Biochemist: The target is a helix-turn-helix domain-containing protein from Neisseriaceae.

Target sequence: MQLNDKVRALRKFHDFSQEEMAAKLGMSTYGYAKIERGIRRLDIPKLNEIAAIFEMDLVELLNFDVEKTMNLIHENKQSIIYHYQINKDSSQNTYIGASELEHEIEKLQLTIAHLNEKLTEKEQQIQQITAQKDREIALLQDLVHTLKQR

Starting binder: SRRRRRRRRRLFAAMRRFFRAEKKVEKAFASGDQKAIAEAVKEFEEAADEFMQAMKEFFEAEDEEDEEEQ

A model of the two together, with the target as the first chain:
């Protein structure tokens, strides 16, 4: 999965428009669109800004790979079906996975758990921002009320 | 977009189902109950297929918002 594809996938996952991403990065929407198309190269400082917008460090951003995750899920499925067929025929109840496949499954589980944790954190942040904005609105309403009584 | 948020909800549901089904497979194999194993493996296969499909639809979909932004 190429870097521009990772950025596009993460933007969609966070439900950001290209315009919102461009504004967050201090660039034009057209200039941002070139990043997602793979036309504009990214330097490390810009990559760190993008990672920060997605609430990730650079290493987490670079390790995000949808295609690898889908392939690992498929392999995990095939391995479990195979072990079921063996156990059914031999009357053995042993789940046997290849050591290397088990490591890749752990990486997949960690990646998915990380994404789920980040979404939960984002939901909490939305609640916090909403509460802050509600308090700000209430303060401004009180100020307007006070000014009208003078 | 509304379509993207709906696809995201589907993806999350499929992910939770996948992890629940994986744990059920582990427990079923450990129990030695062939009926429990058969049921857990079937549920896991369905959950894995749904998770892969939900990922494909979410990350490969062309959304109206992306077209408008280009």
């Amino acid at each position: 999965m190429q870097l521009n594809d990772k950025v596009r996938a993460l933007r969609k996952f966070h439900d950001f428009s290209q315009e919102e991403m461009a504004a967050k990065l201090g660039m034009s929407t057209y200039g941002y669109a070139k990043i997602e198309r793979g036309i504009r190269r990214l330097d490390i400082p810009k990559l760190n800004e993008i990672a920060a917008i997605f609430e990730m460090d650079l290493v987490e951003l670079l390790n995000f790979d949808v295609e690898k995750t889908m392939n690992l899920i498929h392999e995990n499925k095939q391995s479990i079906i195979y072990h079921y067929q063996i156990n059914k025929d031999s009357s053995q109840n042993t789940y046997i996975g290849a050591s290397e496949l088990e490591h890749e499954i752990e990486k997949l589980q960690l990646t998915i758990a990380h994404l789920n944790e980040k979404l939960t954190e984002k939901e909490q942040q939305i609640q916090q921002i909403t509460a802050q904005k509600d308090r700000e609105i209430a303060l401004l309403q009180d100020l307007v009320h006070t000014l009208k009584q003078r | 977009s509304r379509r993207r948020r709906r696809r995201r909800r589907r993806l999350f549901a499929a992910m939770r189902r996948f992890f629940r089904a994986e744990k059920k497979v582990e427990k079923a194999f450990a129990s030695g109950d062939q009926k429990a194993i058969a049921e857990a493996v079937k549920e896991f296969e369905e959950a894995a297929d749904e998770f892969m499909q939900a990922m494909k639809e979410f990350f490969e979909a062309e959304d109206e918002e992306d077209e408008e932004e280009q």

Structural biologist: All structures and outcomes here are computed, so designs are judged by their predicted interfaces and not by measured affinity.

Biochemist: What does the replacement S1A do to the starting binder?

Structural biologist: It underperforms in silico. The binder's terminal serine only grazes target D15, and alanine finds no lasting partner. Binder E62 gains a backbone hydrogen bond with target K12, so the contacts don't explain the decline. The starting binder remains the template, the best design so far.

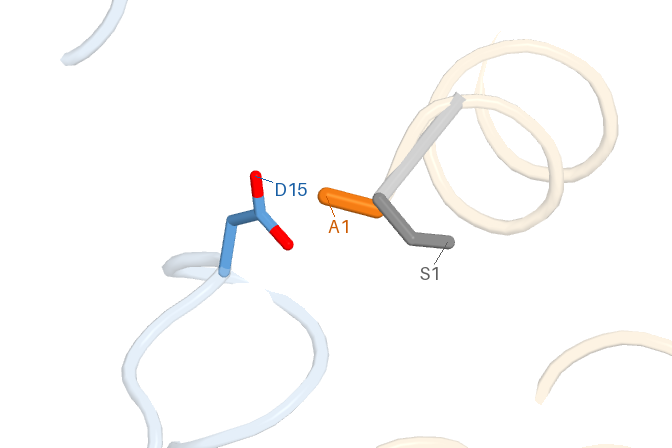
S1A near target D15, with the old binder overlaid on the new pose, the old side chain gray, the new one orange and target residues blue. These views use one predicted model apiece and draw its polar contacts as dashes; some don't hold up in repeat predictions, and the text doesn't count them.

Biochemist: What about M52L, in the second helix?

Structural biologist: It is level with the template by the score, and is not kept. Methionine lies against target I73, H74 and K77, while leucine keeps I73 and H74 and trades K77 for M70. Either hydrophobic side chain appears to suit this patch.

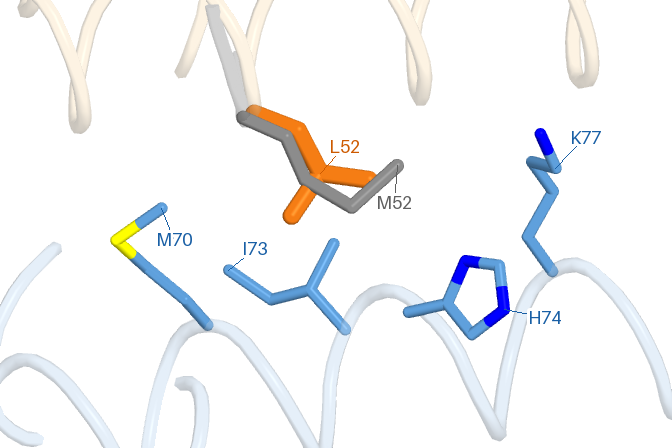
M52L with target M70, I73, H74 and K77.

Biochemist: And M52L+E69F?

Structural biologist: That design outperforms the template in silico. L52 makes the same trade as before. In the third helix, binder E69 gives up a salt bridge with target R11 and contact with S17. The phenylalanine instead rests against target T29, Y30 and A33, with a backbone hydrogen bond to R37.

Since M52L alone is neutral, E69F is the likely source of the gain, perhaps because its ring covers nonpolar surface that glutamate suits poorly. Both replacements enter the template.

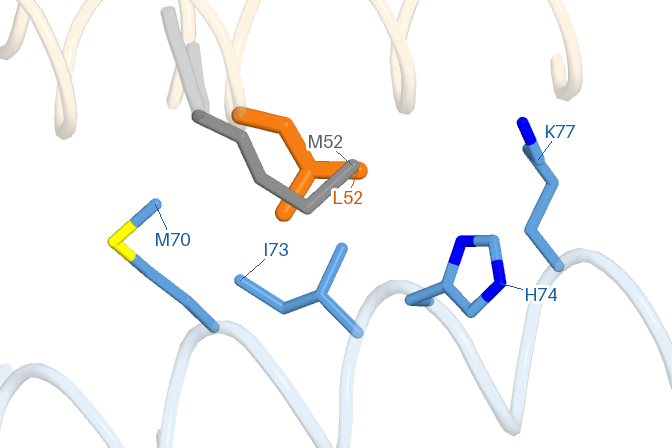
M52L in the paired design, with target M70, I73, H74 and K77.

Biochemist: How does R8N fare in the binder's first helix?

Structural biologist: It is far inferior by the score. The arginine hydrogen-bonds to the backbone of target F13, and with asparagine the complex cannot be modelled reliably at all. Asparagine can donate hydrogen bonds too, but it is much shorter and uncharged, so reach or positive charge probably matters here. The arginine stays.

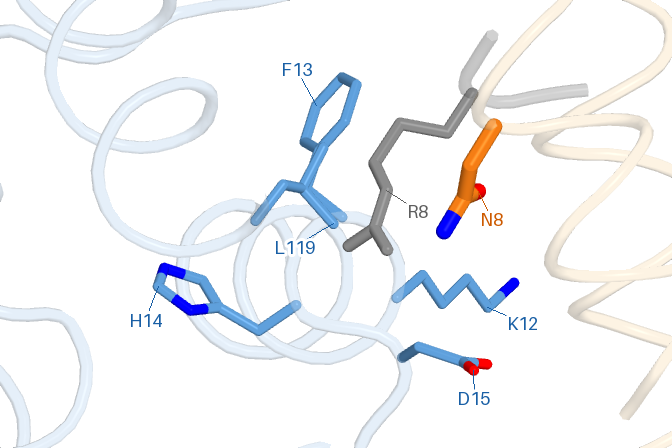
R8N with target K12, F13, H14, D15 and L119.

Biochemist: What happens with F18Y, further along that helix?

Structural biologist: By the score, it is superior. Phenylalanine sits against target I73 and I105. Tyrosine keeps I73, lets go of I105 and hydrogen-bonds to target N76. Elsewhere, binder M15 loses contact with target Q109, and binder E22 no longer crowds the similarly charged target E102.

I infer that the site suits a ring with a polar tip, able to serve both a hydrophobic neighbor and an amide. Y18 is carried forward.

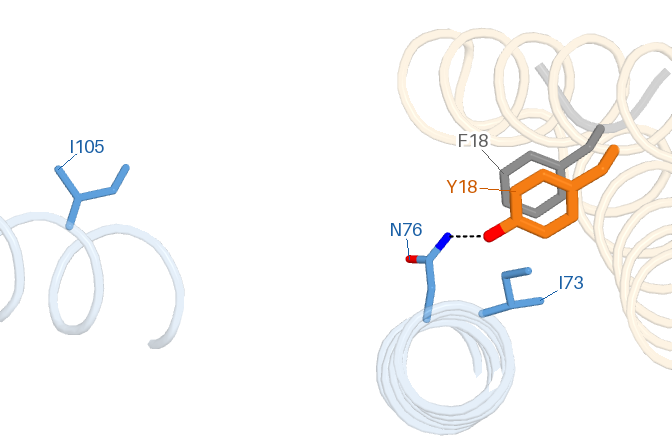
F18Y with target I73, N76 and I105.

Biochemist: What comes of F12L+F51Y+E60F+Q70E?

Structural biologist: The combination outperforms the template in silico. Binder position 12, in the first helix, switches from target F13 to N116. In the second helix, Y51 keeps the contact with target I73 and adds Q109. F60 lies across target V66, E67 and M70, where glutamate had no stable partner. The binder's last residue stays peripheral, brushing target R37 and now Y30.

Binder R8 also gains side-chain packing with target F13 and a salt bridge to E123, while binder D66 loses its salt bridge to the target's R8. Extra hydrophobic coverage is a plausible benefit, but no replacement can be credited separately. All four join the template.

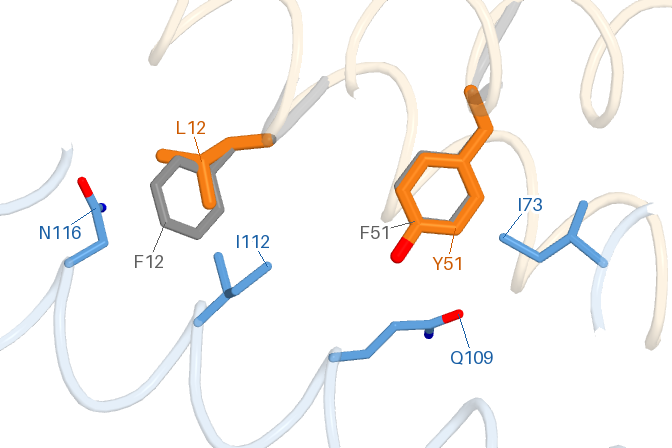
F12L and F51Y with target I73, Q109, I112 and N116, the old binder overlaid on the new pose.

Biochemist: How about L12K+M15R+A28I+Y51F?

Structural biologist: This design is inferior by the score. K12 in the binder loses target N116 and only skims F13. R15 has no settled partner, where methionine met target Q109 and I112. Binder position 28 stays off the interface, and F51 keeps target I73 but drops Q109. The salt bridge from binder R8 to target E123 also goes.

Putting charges where nonpolar side chains met the target helix may be costly, though these changes aren't separated. None is kept.

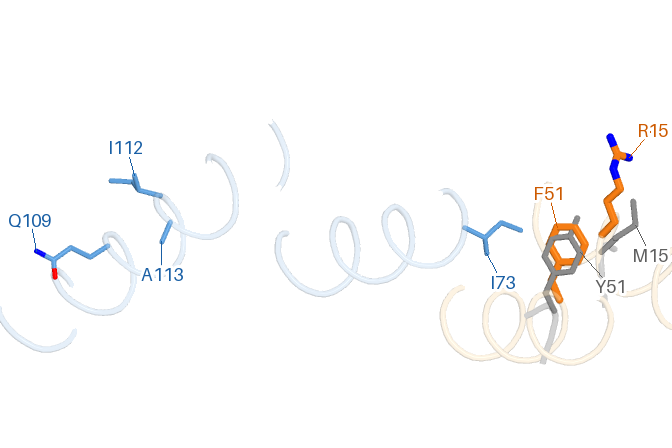
Y51F and M15R with target I73, Q109, I112 and A113.

Biochemist: What does E22N do in the first helix?

Structural biologist: It proves superior by the score. Glutamate hydrogen-bonds to target N76 but sits against target E102, another negative charge. Asparagine keeps the bond to N76 and forms one with E102, so a likely repulsion becomes a favorable pairing.

Nearby, binder F19 picks up target I105 and E106, and binder F29 exchanges target N87 for N93. Binder F44 and Y51 lose target N76 and Q109, respectively. N22 becomes part of the template.

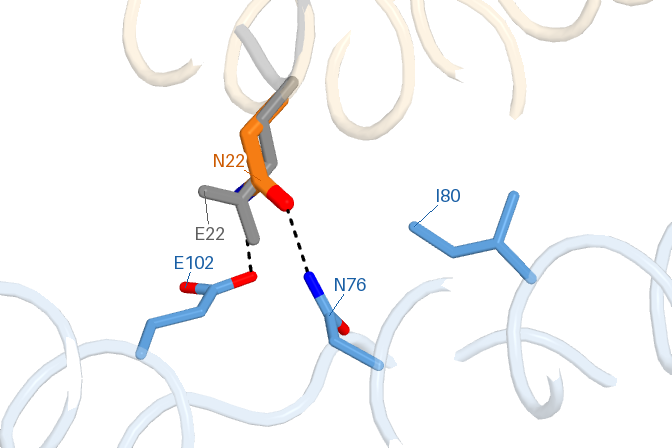
E22N with target N76, I80 and E102.

Biochemist: And Y51L+F58V, both in the second helix?

Structural biologist: The pair ties with the template in silico. Leucine meets target I73 as tyrosine does, while the smaller V58 keeps target F13 but loses K12. The binder's arginines rearrange: R5 swaps its salt bridge from target D15 to E123, R8 gains target N116 and L119, and R4 stops lying against target K12. Gains may offset losses, and the template is unchanged.

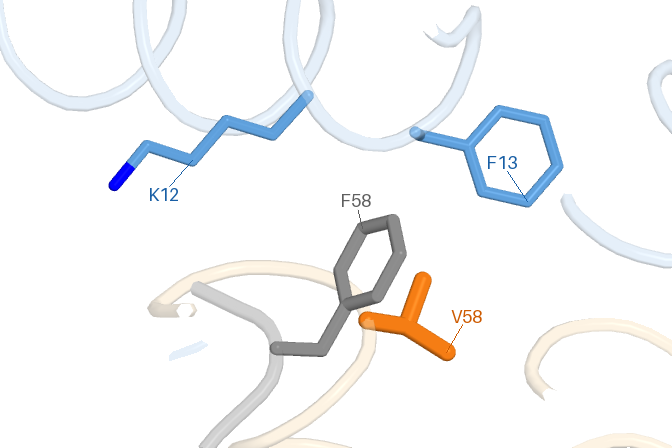
F58V with target K12 and F13.

Biochemist: Where does N22T+A38L+L52A+E70D land?

Structural biologist: It underperforms badly in silico. T22 loses the hydrogen bonds to target N76 and E102. In the second helix, L38 meets target Y84 just as alanine does, but A52 merely brushes M70, where leucine covered M70 and I73. The binder's terminal D70 makes only glancing contact with target R37, and binder R8 loses target E123.

Removing both a polar link and hydrophobic bulk could account for the drop, although their shares are unknown. The design is set aside.

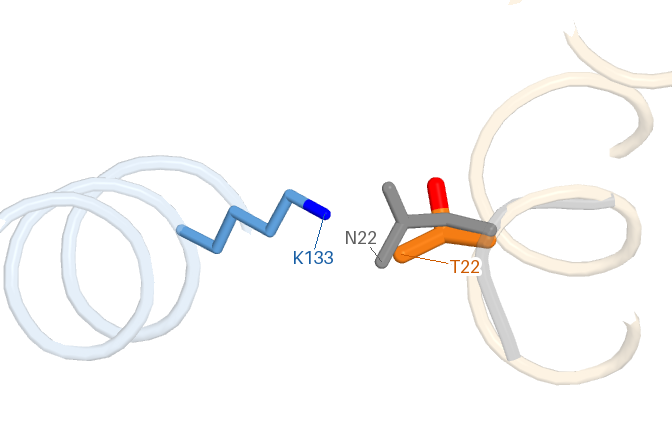
N22T with target K133, the old binder overlaid on the new pose.

Biochemist: What does Y51L do alone?

Structural biologist: Alone, it is far inferior by the score. Leucine still reaches target I73, so the local contacts don't explain it. Further away, binder R5 loses its salt bridge to target D15, and binder R8 loses its packing with target F13 and its salt bridge to E123.

The ring may help seat the whole binder. Yet the same leucine is tolerated alongside F58V, which suggests that the two positions act together. Y51 stays.

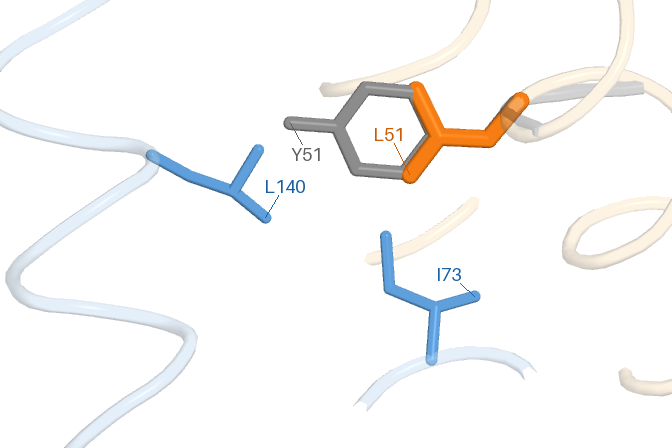
Y51L with target I73 and L140, the old binder overlaid on the new pose.

Biochemist: What about A61T, in the loop after the second helix?

Structural biologist: The score shows no real change. Alanine lightly brushes target K12, and the threonine design has a backbone hydrogen bond with it. That bond brings no evident benefit, so the template keeps alanine.

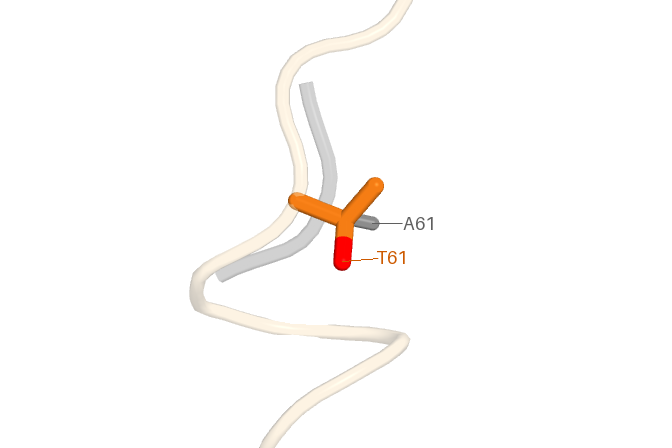
A61T, with no target residue near enough to be drawn.

Biochemist: How does L12F+D49S+F59L+D66E compare?

Structural biologist: It underperforms by a wide margin in silico. No dependable arrangement of the complex emerges, so only the old contacts can be described. Binder L12 meets target N116, and D49 forms a salt bridge with target K77. Binder F59 nestles among target A9, F64, V66 and I112, and D66 pairs with target R11 and K12.

Phenylalanine at 12 is tolerated in earlier templates, and E66 retains its charge. That makes the lost acid at 49 and the lost ring at 59 reasonable suspects, though neither is isolated. Nothing is carried forward.

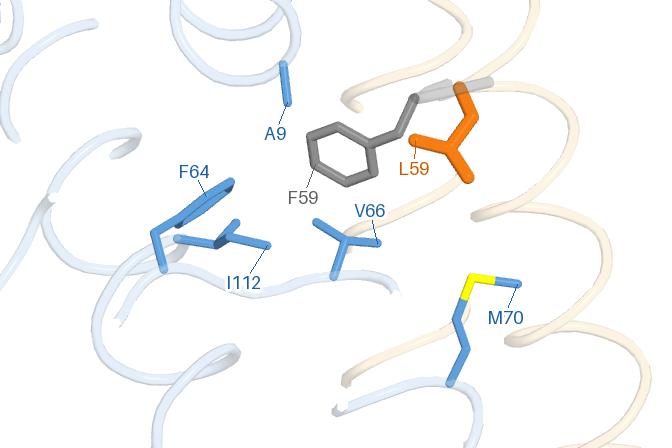
F59L with target A9, F64, V66, M70 and I112, the variant overlaid on the earlier design's pose.

Biochemist: What is the effect of M15S, in the first helix?

Structural biologist: In silico it is on a par with the template. Serine keeps target Q109 but gives up I112. Binder L11 and L12 now reach that isoleucine, and binder Y18 regains target I105, so neighbors seem able to cover for the smaller side chain. Methionine looks dispensable, but it stays in the template.

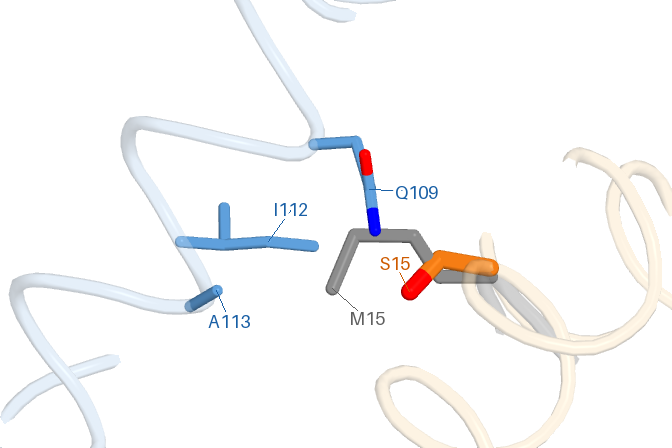
M15S with target Q109, I112 and A113.

Biochemist: And E26Q, on the same helix?

Structural biologist: It is neither superior nor inferior by the score. Glutamate sits near the negative target E102, and glutamine hydrogen-bonds to it, much as with E22N. Here, however, binder F29 and Q34 lose hydrogen bonds with target N93 and N87, and binder V41 loses target I80. Those losses may cancel the local gain, and the replacement is not adopted.

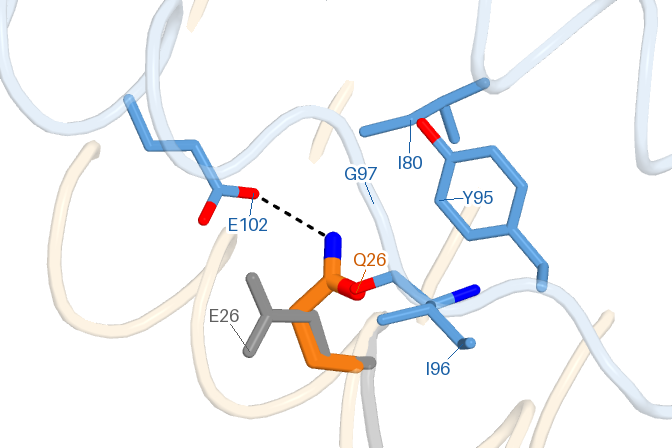
E26Q with target I80, Y95, I96, G97 and E102.

Biochemist: What does R4P+Y51H+F59I+E65V give?

Structural biologist: A design that is greatly inferior by the score. Binder R4 lies against target K12 and forms a salt bridge with D15, whereas proline engages neither and may disturb the first helix. H51 still meets target I73. I59 keeps target V66 and adds M70, but loses A9, F64 and I112. Binder position 65 has no consistent partner either way.

Both designs that remove the ring at 59 fare poorly, which hints that it matters, but each carries other replacements. The template stands.

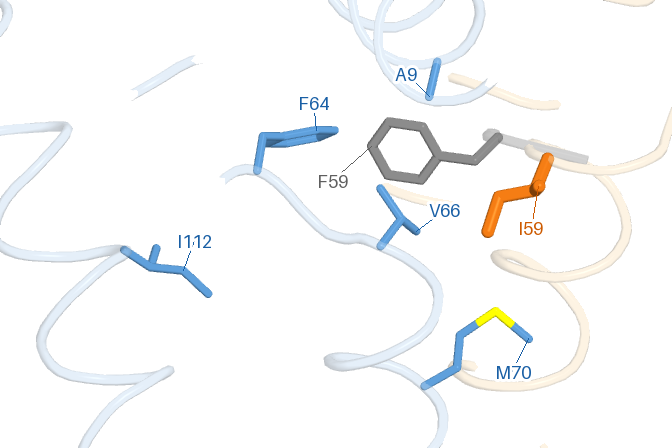
F59I with target A9, F64, V66, M70 and I112.

Biochemist: What about D66L, in the third helix?

Structural biologist: It matches the template in silico. Aspartate forms salt bridges with target R11 and K12, and leucine makes no persistent contact. Those bridges apparently contribute little, perhaps because water competes for charges near the edge of an interface. The replacement is not kept.

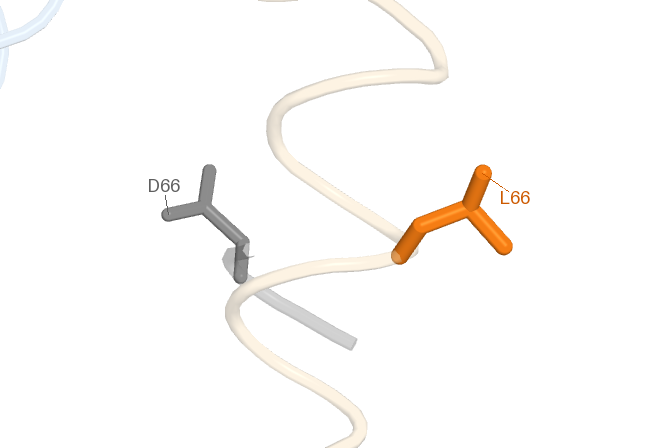
D66L, with the old binder overlaid on the new pose and no target residue near enough to be drawn.

Biochemist: Which design is best overall?

Structural biologist: The template completed by E22N, carrying F12L+F18Y+E22N+F51Y+M52L+E60F+E69F+Q70E. It far outperforms the starting binder in silico, and its interface is predicted with confidence.

Final binder: SRRRRRRRRRLLAAMRRYFRANKKVEKAFASGDQKAIAEAVKEFEEAADEYLQAMKEFFFAEDEEDEEFE

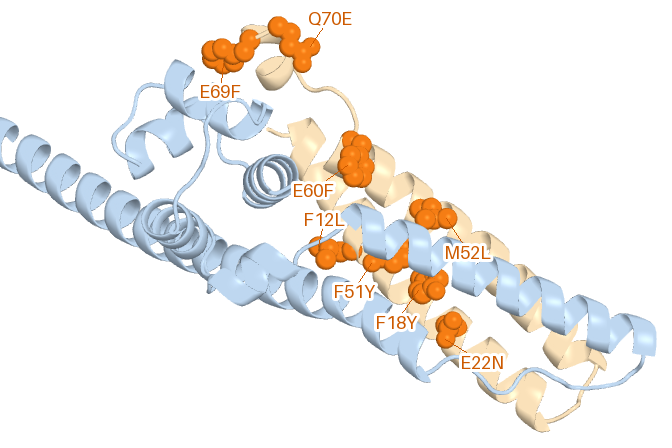
The whole final complex, with the target pale blue, the binder pale orange and side chains that differ from the start as orange spheres.

Biochemist: So what does this target want from a binder?

Structural biologist: The predictions favor a long hydrophobic face with well-placed polar groups. Binder Y51, L52, M55, F59 and F60 cover the target surface around V66, M70 and I73, while V25, F29, V41 and F44 continue along target I80 and Y84. Leucine and methionine serve equally at 52, and a ring at 69 appears useful near target T29.

Among polar residues, they favor arginine at binder position 8, reaching target F13 and E123, tyrosine at 18 for target N76, and a neutral amide at 22 bridging target N76 and E102. Binder positions 15, 26, 61 and 66 tolerate the single replacements tried.

The predictions argue against asparagine at binder position 8, an acid at 22, leucine at 51 without a compensating change and, for unclear reasons, alanine at 1. With less certainty, since the evidence comes from combined replacements, they also discourage positive charges at 12 and 15, alanine at 52, and giving up R4, D49 or the ring at 59.